A binder to this site on a DUF982 domain-containing protein from Brucellaceae faced a mixed chemical problem. The target's helices displayed hydrophobic side chains among glutamates, a lysine and arginines, so covering the nonpolar surface also meant accommodating charges of both signs. Everything said here about structure and binding was derived from computed models, with no experimental measurement.

Target sequence: MQRYRFDQKTIVVQAIVEMIKRGVPASEMDIYLSRMGPVDLDMLQQCMDEVYAYIAQEEEREQELYQDRAVA

Starting antibody Fv: VH: EVQLVQSGAEVKKPGSSVKVSCKASGGTKKLQDISWVRQAPGQGLEWMGGILPSFGTINYAQKFQGRVTITADESTSTAYMELSSLRSEDTAVYYCARLQHLSDYYFDSWGQGTLVTVSS VL: NFMLTQPHSVSESPGKTVTISCTRSSGSIGDALVYWYQQRPGSAPTTVIYRNNKRPSGVPDRFSGSIDSSSNSASLTISGLKTEDEADYYCQSYDDSTSSWVFGGGTKLTVL

Backbone model:
């Protein structure tokens, strides 16, 4: 039985989103995925950086909008 | 805060399709992660599928695979759910819900619901 | 995949405390985060507990969530019950094996 391979960006991004929804901490994602199949660790790190940068950007936009409403 | 406004109630015949819209307004106006959840009369909540447009990820519940299509248009901040081959048991209120922030997140906004009635 | 089982109904008097259970059928309740929703008649659901035990802004602190690994369940506890708490309550968790959100069957809370 072939286990998952985590060496394509689309697959890795989906896996990160799944792990976030489940509640897996970022610090444990490499260990979690490695038990399911071979992992391209450089790609995993790149995809994690992208997903968490997106999250940080959305949080920043909400904070800026809240500050603008408070000033007005 | 973001508010989700859905399209109006629809009456459909068996075998037809319905497309329900869900527009994010107020706040950041961002869809983020949108799920579709339905509730038949007197029944519980049933997750149908969801879309995260920024990463192009779409997931469908197995029960609806092949009949449901979920799309989004980020330029208008609108998500859509289309259900085909309608049957009487598809009569339900259809909700959209936004899951904000992937890391410390919850469904922070629900649409008002769209009643879809399927009758001959 | 797994199911979440809730009691069909619970009831309690105003001012008292009620606990609604949510039991996971397979795997551990601690394997994924648990969410709780309140739905009043004719209204959309609203989130009252997220990520096991956190409250969204505006939800009173008399709502609390907990996890019990020994019974493989989550609980929503509502203290100081008010008549406006009369609603349906749903638990929810994510199933990454099917990439799907799973809802419990719902619990009708009656405040008598």
């Amino acid at each position: 039985m072939q286990r998952y391979r985590f060496d394509q960006k689309t697959i890795v991004v989906q896996a990160i989103v799944e792990m976030i929804k489940r509640g897996v901490p970022a610090s444990e994602m490499d260990i979690y995925l490695s038990r399911m199949g071979p992992v391209d660790l450089d790609m995993l790190q790149q995809c994690m950086d992208e997903v968490y940068a997106y999250i940080a950007q959305e949080e920043e936009r909400e904070q800026e909008l809240y500050q603008d409403r408070a000033v007005a | 805060e973001v508010q989700l406004v859905q399209s109006g109630a629809e009456v459909k015949k068996p075998g037809s399709s319905v497309k329900v819209s869900c527009k994010a307004s107020g706040g950041t106006k961002k869809l983020q992660d949108i799920s579709w959840v339905r509730q038949a009369p007197g029944q519980g909540l049933e997750w149908m599928g969801g879309i995260l447009p920024s990463f192009g990820t779409i997931n469908y519940a197995q029960k609806f695979q092949g009949r449901v299509t979920i799309t989004a248009d980020e330029s208008t901040s609108t998500a859509y759910m289309e259900l085909s081959s309608l049957r009487s048991e598809d009569t339900a209120v259809y909700y959209c819900a936004r899951l904000q922030h992937l890391s410390d997140y919850y469904f922070d906004s629900w649409g008002q619901g769209t009643l879809v009635t399927v009758s001959s | 995949n797994f199911m979440l089982t809730q009691p069909h109904s619970v009831s309690e008097s105003p001012g008292k405390t009620v606990t609604i259970s949510c039991t996971r059928s397979s795997g551990s309740i601690g394997d994924a985060l648990v969410y709780w929703y309140q739905q009043r008649p004719g209204s959309a659901p609203t989130t009252v507990i997220y990520r096991n035990n956190k409250r969204p802004s505006g939800v009173p602190d008399r709502f609390s969530g907990s996890i019990d690994s020994s019974s493989n369940s989550a609980s929503l506890t509502i203290s100081g019950l008010k008549t406006e708490d009369e609603a349906d309550y749903y638990c929810q968790s994510y199933d990454d094996s099917t990439s799907s959100w799973v809802f419990g069957g719902g619990t009708k809370l009656t405040v008598l």

Residues are numbered sequentially along each chain, without an antibody numbering scheme. Antibody residues are labelled heavy or light, and all others belong to the target. Each design was built on the best design so far and compared with it.

The first design carried light L33F in CDR-L1. The leucine had rested against target Arg22 and Gly23, with a hydrogen bond between its backbone and that of Arg22. The calculation disfavored the mutation. No reliable binding geometry emerged, though a plausible inference was that the ring crowded the close approach of the two backbones.

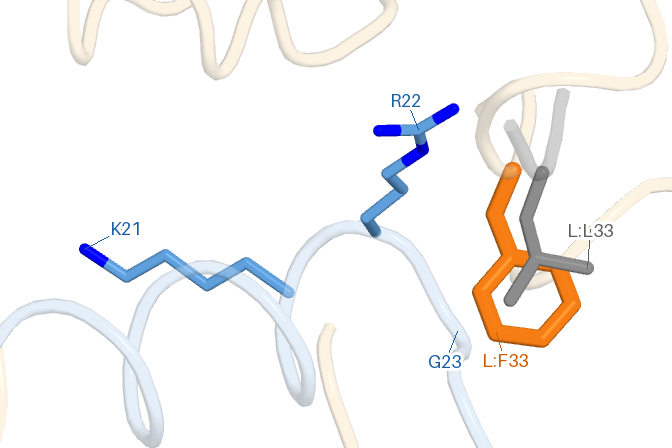
Light L33F beside target Lys21, Arg22 and Gly23, with the old side chain in gray, the new one in orange and target residues in blue. These views use one predicted model apiece and draw its polar contacts as dashes; only those that persist from model to model count as bonds in the text.

Heavy K30R replaced a CDR-H1 lysine that formed a salt bridge with target Glu58. This mutation was expected to enhance affinity and was carried forward. Arginine kept the bridge and also lay against Glu58 and Arg61, while heavy Leu52 gained contact with Tyr54. The added packing apparently outweighed any repulsion from Arg61.

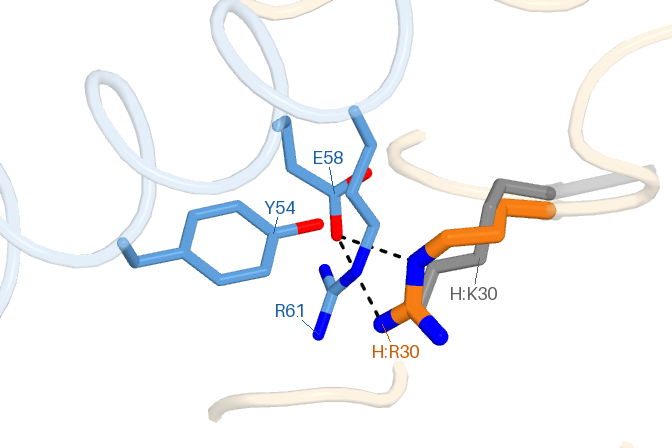
Heavy K30R with target Tyr54, Glu58 and Arg61.

In the same loop, heavy Q32Y changed a glutamine that touched target Glu58 and hydrogen-bonded to it. The design was strongly disfavored by the calculation, and the antibody could not be placed with confidence. A bulky ring may have fitted poorly where a flexible polar side chain had met the carboxylate.

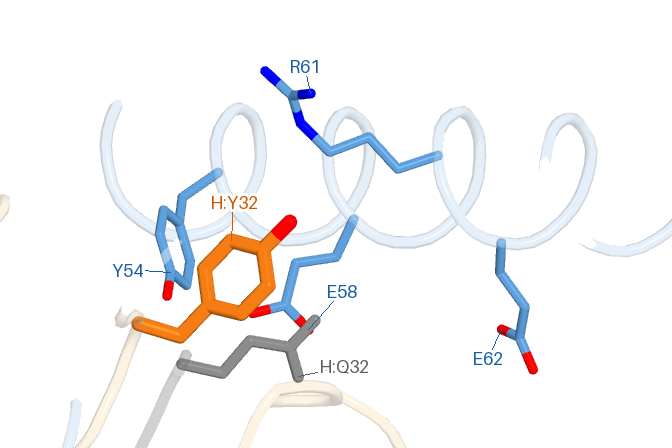
Heavy Q32Y near target Tyr54, Glu58, Arg61 and Glu62.

Light W101Y exchanged the CDR-L3 tryptophan lying against target Lys21 for a smaller aromatic residue. A large reduction in affinity was expected. The modelled complex was too uncertain to show new contacts, but the broad indole probably covered the lysine in a way that tyrosine could not.

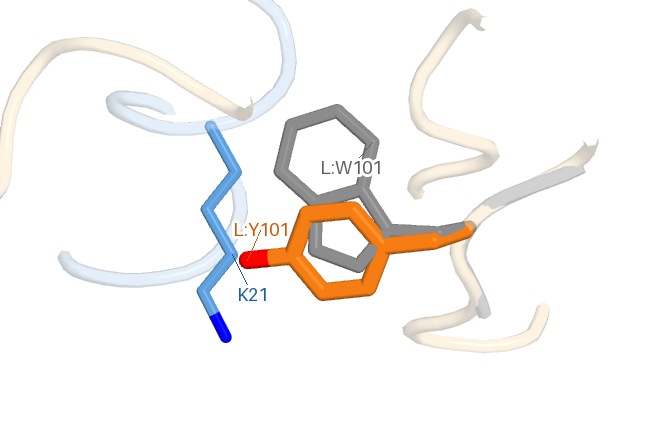
Light W101Y, laid onto the earlier design's pose, beside target Lys21.

Heavy N59K altered a CDR-H2 asparagine that hydrogen-bonded to target Gln14. The calculation disfavored it. The lysine only grazed Gln14 and Glu18, and light Asp31 lost its salt bridge to Arg22, although heavy Tyr105 gained a hydrogen bond to the Ile20 backbone. A positive charge may have been unwelcome in the neighborhood of target Lys21.

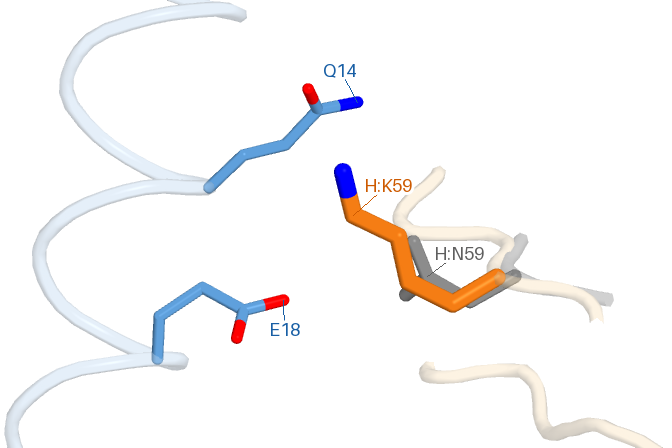
Heavy N59K with target Gln14 and Glu18.

Nearby, heavy T57I replaced a threonine resting on target Gln14. The calculation favored this design, and it became the best so far. Isoleucine retained that contact and reached Val17, and heavy His101 gained packing against Glu58. A larger nonpolar side chain with the same β-branching likely covered more of the helix's hydrophobic face.

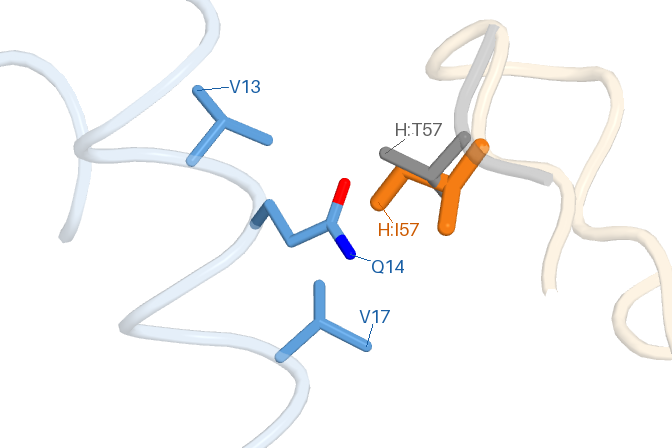
Heavy T57I with target Val13, Gln14 and Val17.

Heavy G27P/light D96F changed both chains. The glycine had brushed target Leu65, while the aspartate had lain against Arg22, formed a salt bridge with it and hydrogen-bonded to target Tyr32. Together the mutations were expected to reduce affinity greatly. Proline contacted Leu65 and Arg69, and phenylalanine contacted Glu18 and Arg22, but heavy Thr28 and heavy His101 lost packing on target glutamates. Loss of the aspartate's polar bonds was a plausible cause, although neither mutation was tested alone.

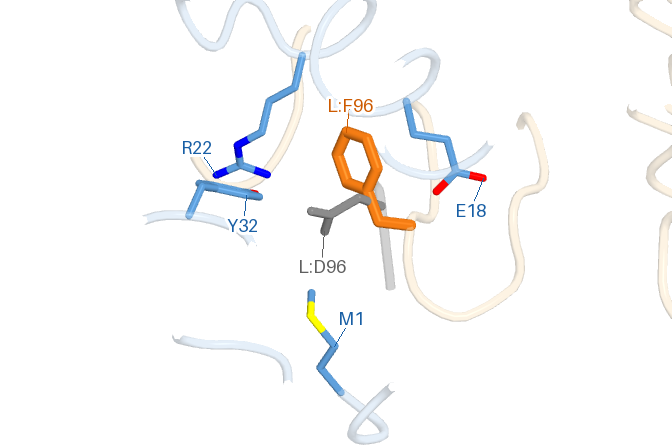
Light D96F with target Met1, Glu18, Arg22 and Tyr32.

Heavy L52R introduced a charge where a CDR-H2 leucine met target Val17 and Tyr54. The calculation strongly disfavored the change and gave no dependable pose. Burying a long, charged side chain against this nonpolar patch was presumably costly.

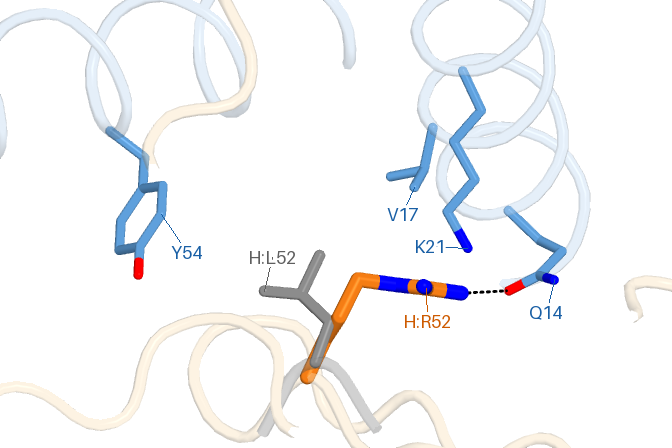
Heavy L52R among target Gln14, Val17, Lys21 and Tyr54.

Heavy Q32K/H101F altered two residues facing target glutamates. In the best design so far, the glutamine hydrogen-bonded to Glu58 and Glu62, while the CDR-H3 histidine touched Glu58 and Glu59 and bonded to the latter's backbone. Expected affinity was about unchanged, and the pair was not kept. Lysine formed a salt bridge with Glu62, and phenylalanine settled among Val17, Ile20, Tyr54 and Ile55, while heavy Arg30 lost packing on Glu58. The two effects may have cancelled, or both may have been small.

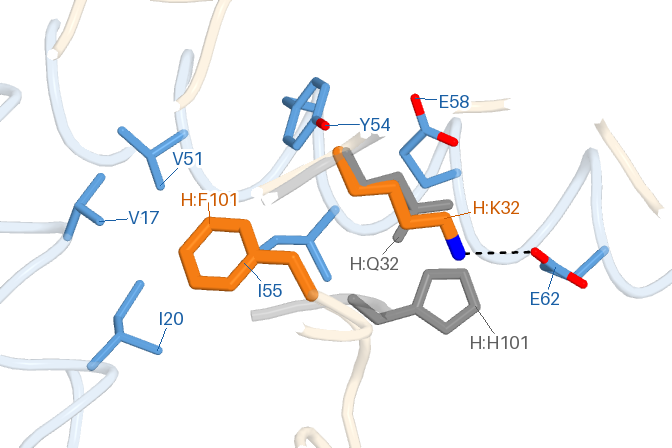
Heavy Q32K/H101F with target Val17, Ile20, Tyr54, Ile55, Glu58 and Glu62.

Heavy Q32F replaced the same glutamine, the partner of target Glu58 and Glu62. This design was expected to reduce affinity sharply. The ring lay on Tyr54 instead, and contacts were lost between heavy Arg30 and Arg61, heavy Leu52 and Tyr54, and heavy Ile57 and Val17. Together with the tyrosine result, this suggested that an aromatic ring here sacrificed polar bonds and disturbed its neighbors.

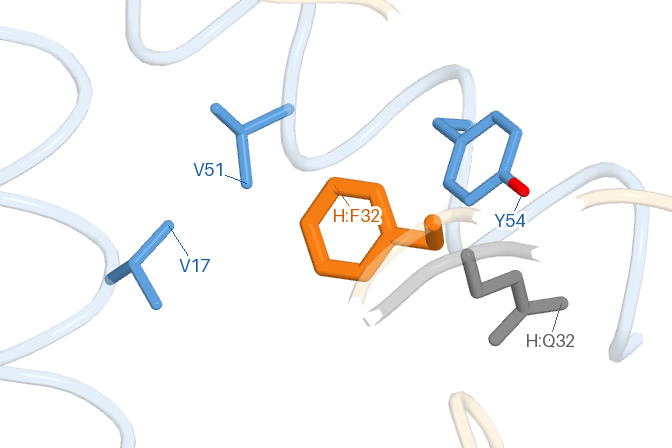
Heavy Q32F with target Val17, Val51 and Tyr54, the old binder laid onto the new pose.

Heavy H101G removed the histidine side chain from beside target Glu58 and Glu59. The calculation was indifferent, so histidine stayed. Glycine made no consistent target contact. Heavy Thr28 and light Tyr94 gained hydrogen bonds to Glu62 and Glu18, respectively, while heavy Asn59 lost its bond to Gln14. The histidine seemed to have contributed little on balance.

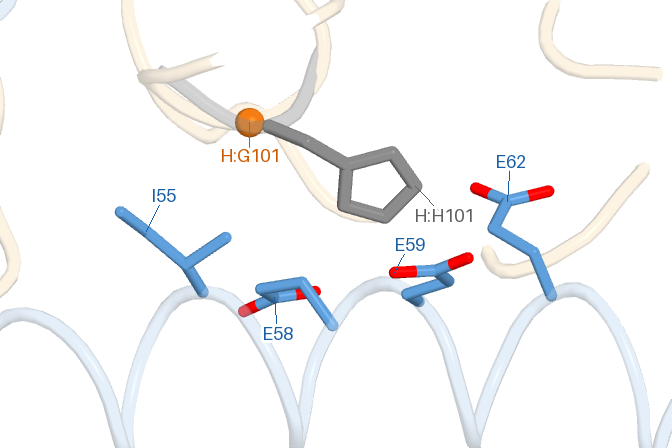
Heavy H101G with target Ile55, Glu58, Glu59 and Glu62.

Heavy N59E/H101F changed both the asparagine bonded to target Gln14 and the histidine next to target Glu58 and Glu59. The pair was favored by the calculation and carried forward. The new glutamate formed a salt bridge with Lys21, despite lying close to Glu18, and the phenylalanine nestled among Val17, Ile20, Val51, Tyr54 and Ile55. Heavy Ser103 also gained a hydrogen bond to target Glu59. Because heavy H101F had brought no net gain alongside heavy Q32K, the benefit could have come from the salt bridge, the buried ring or both.

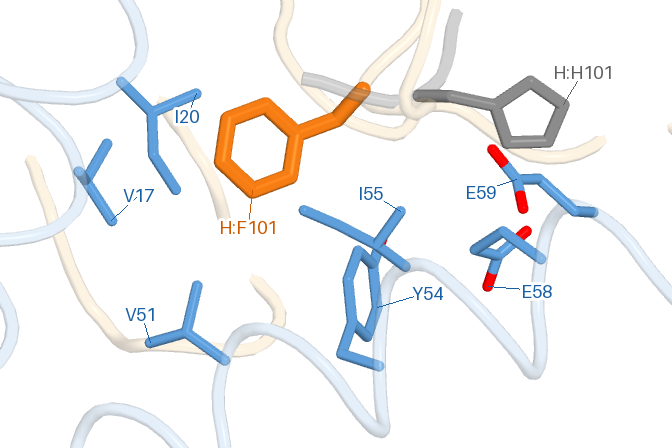
Heavy H101F among target Val17, Ile20, Val51, Tyr54 and Ile55.

Heavy S54I enlarged a CDR-H2 serine that touched target Tyr54. Little change in affinity was expected, and the mutation was set aside. Isoleucine met the same tyrosine and nothing new, so its extra bulk apparently found no use.

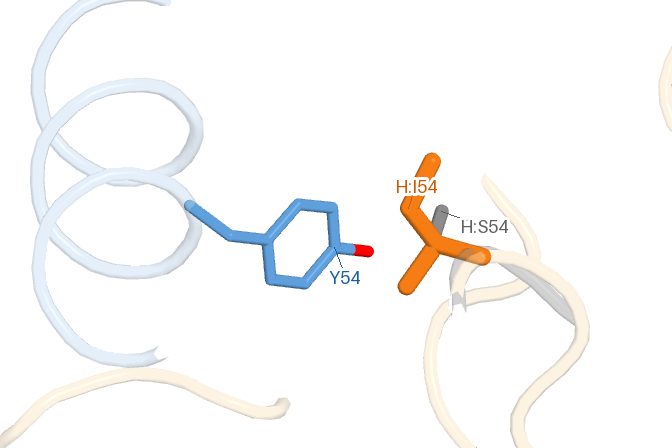
Heavy S54I beside target Tyr54.

In heavy R98K/light Y94H, the original arginine had formed a salt bridge with target Glu62, and the tyrosine had spanned Glu18, Lys21 and Arg22. The calculation strongly disfavored the combination. With no trustworthy model of the complex, the cause remained open: lysine's shorter reach, histidine's smaller ring or both could have been responsible.

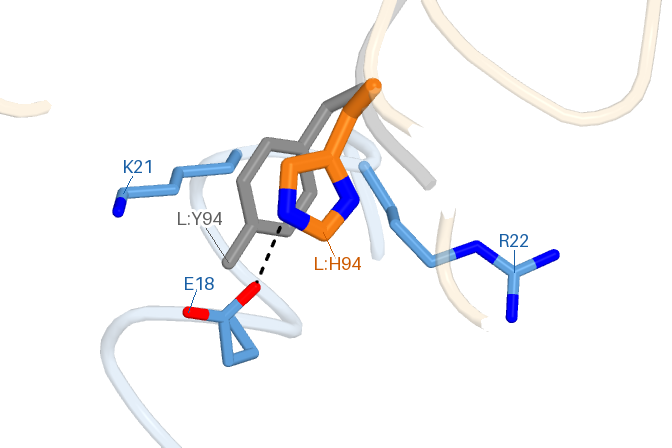
Light Y94H with target Glu18, Lys21 and Arg22.

Light D31Q neutralized a CDR-L1 aspartate whose backbone hydrogen-bonded to target Arg22. The design was neither favored nor disfavored, and aspartate was retained. Glutamine made the same backbone bond, which probably explained why the swap mattered little.

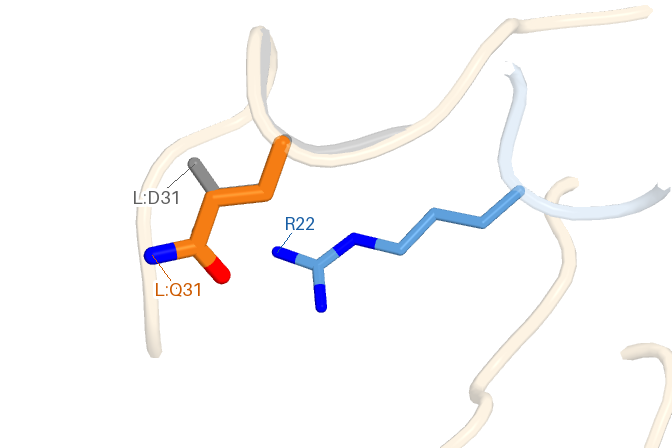
Light D31Q beside target Arg22.

Heavy T28I replaced a CDR-H1 threonine that lay against target Arg61 and Glu62 and hydrogen-bonded to the glutamate. It was expected to reduce affinity substantially. Isoleucine merely skimmed Leu65, and heavy Arg30 and heavy Gln32 both lost packing on Glu58. In these charged surroundings, the small hydroxyl-bearing side chain likely helped to seat the loop.

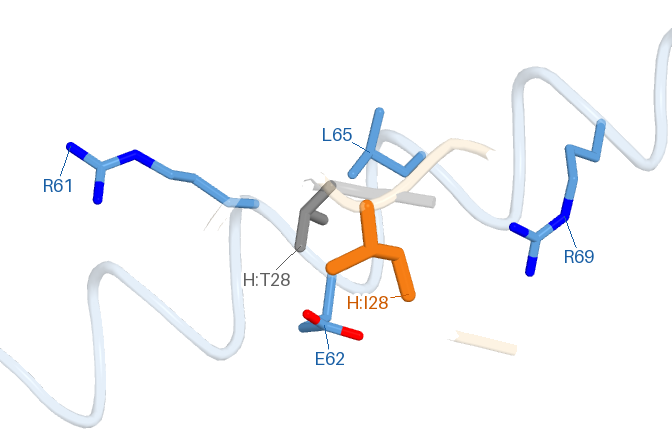
Heavy T28I with target Arg61, Glu62, Leu65 and Arg69.

The best design overall carried heavy K30R/T57I/N59E/H101F with an unchanged light chain. Its interface was modelled with confidence, and the mutations together were expected to enhance affinity greatly over the start.

Final sequence: VH: EVQLVQSGAEVKKPGSSVKVSCKASGGTKRLQDISWVRQAPGQGLEWMGGILPSFGIIEYAQKFQGRVTITADESTSTAYMELSSLRSEDTAVYYCARLQFLSDYYFDSWGQGTLVTVSS VL: NFMLTQPHSVSESPGKTVTISCTRSSGSIGDALVYWYQQRPGSAPTTVIYRNNKRPSGVPDRFSGSIDSSSNSASLTISGLKTEDEADYYCQSYDDSTSSWVFGGGTKLTVL

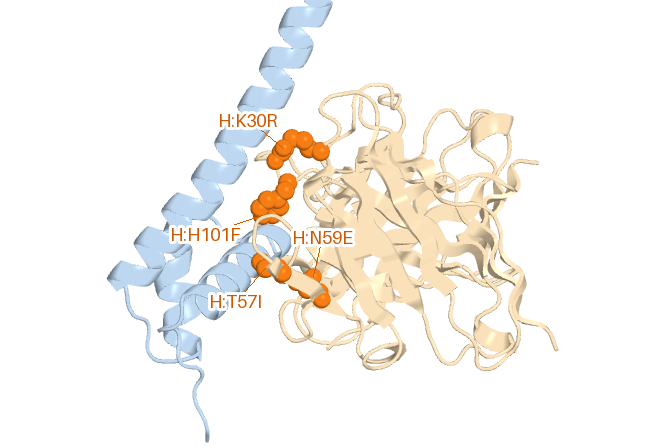
The whole final complex, with the target in pale blue, the binder in pale orange and side chains that differ from the start as orange spheres.

The predictions favored a binder with a nonpolar center and a polar rim. Heavy Leu52, Phe55, Ile57 and Phe101 covered the hydrophobic patch around target Val17 and Tyr54. Target Glu58 and Glu62 were best served by polar or basic partners, namely heavy Thr28, Arg30, Gln32 and Arg98. Target Lys21 was met by the carboxylates of heavy Asp33 and heavy Glu59 and the large rings of light Tyr94 and light Trp101, while Arg22 paired with light Asp96 and the CDR-L1 backbone. Support for heavy Glu59, Arg98 and Phe101, and for light Tyr94 and Asp96, came from paired mutations, and heavy Asp33 and heavy Phe55 were never varied. The predictions argued against aromatic rings at heavy 32 or light 33, positive charge at heavy 52 or 59, a smaller ring at light 101, and a purely nonpolar replacement for heavy Thr28.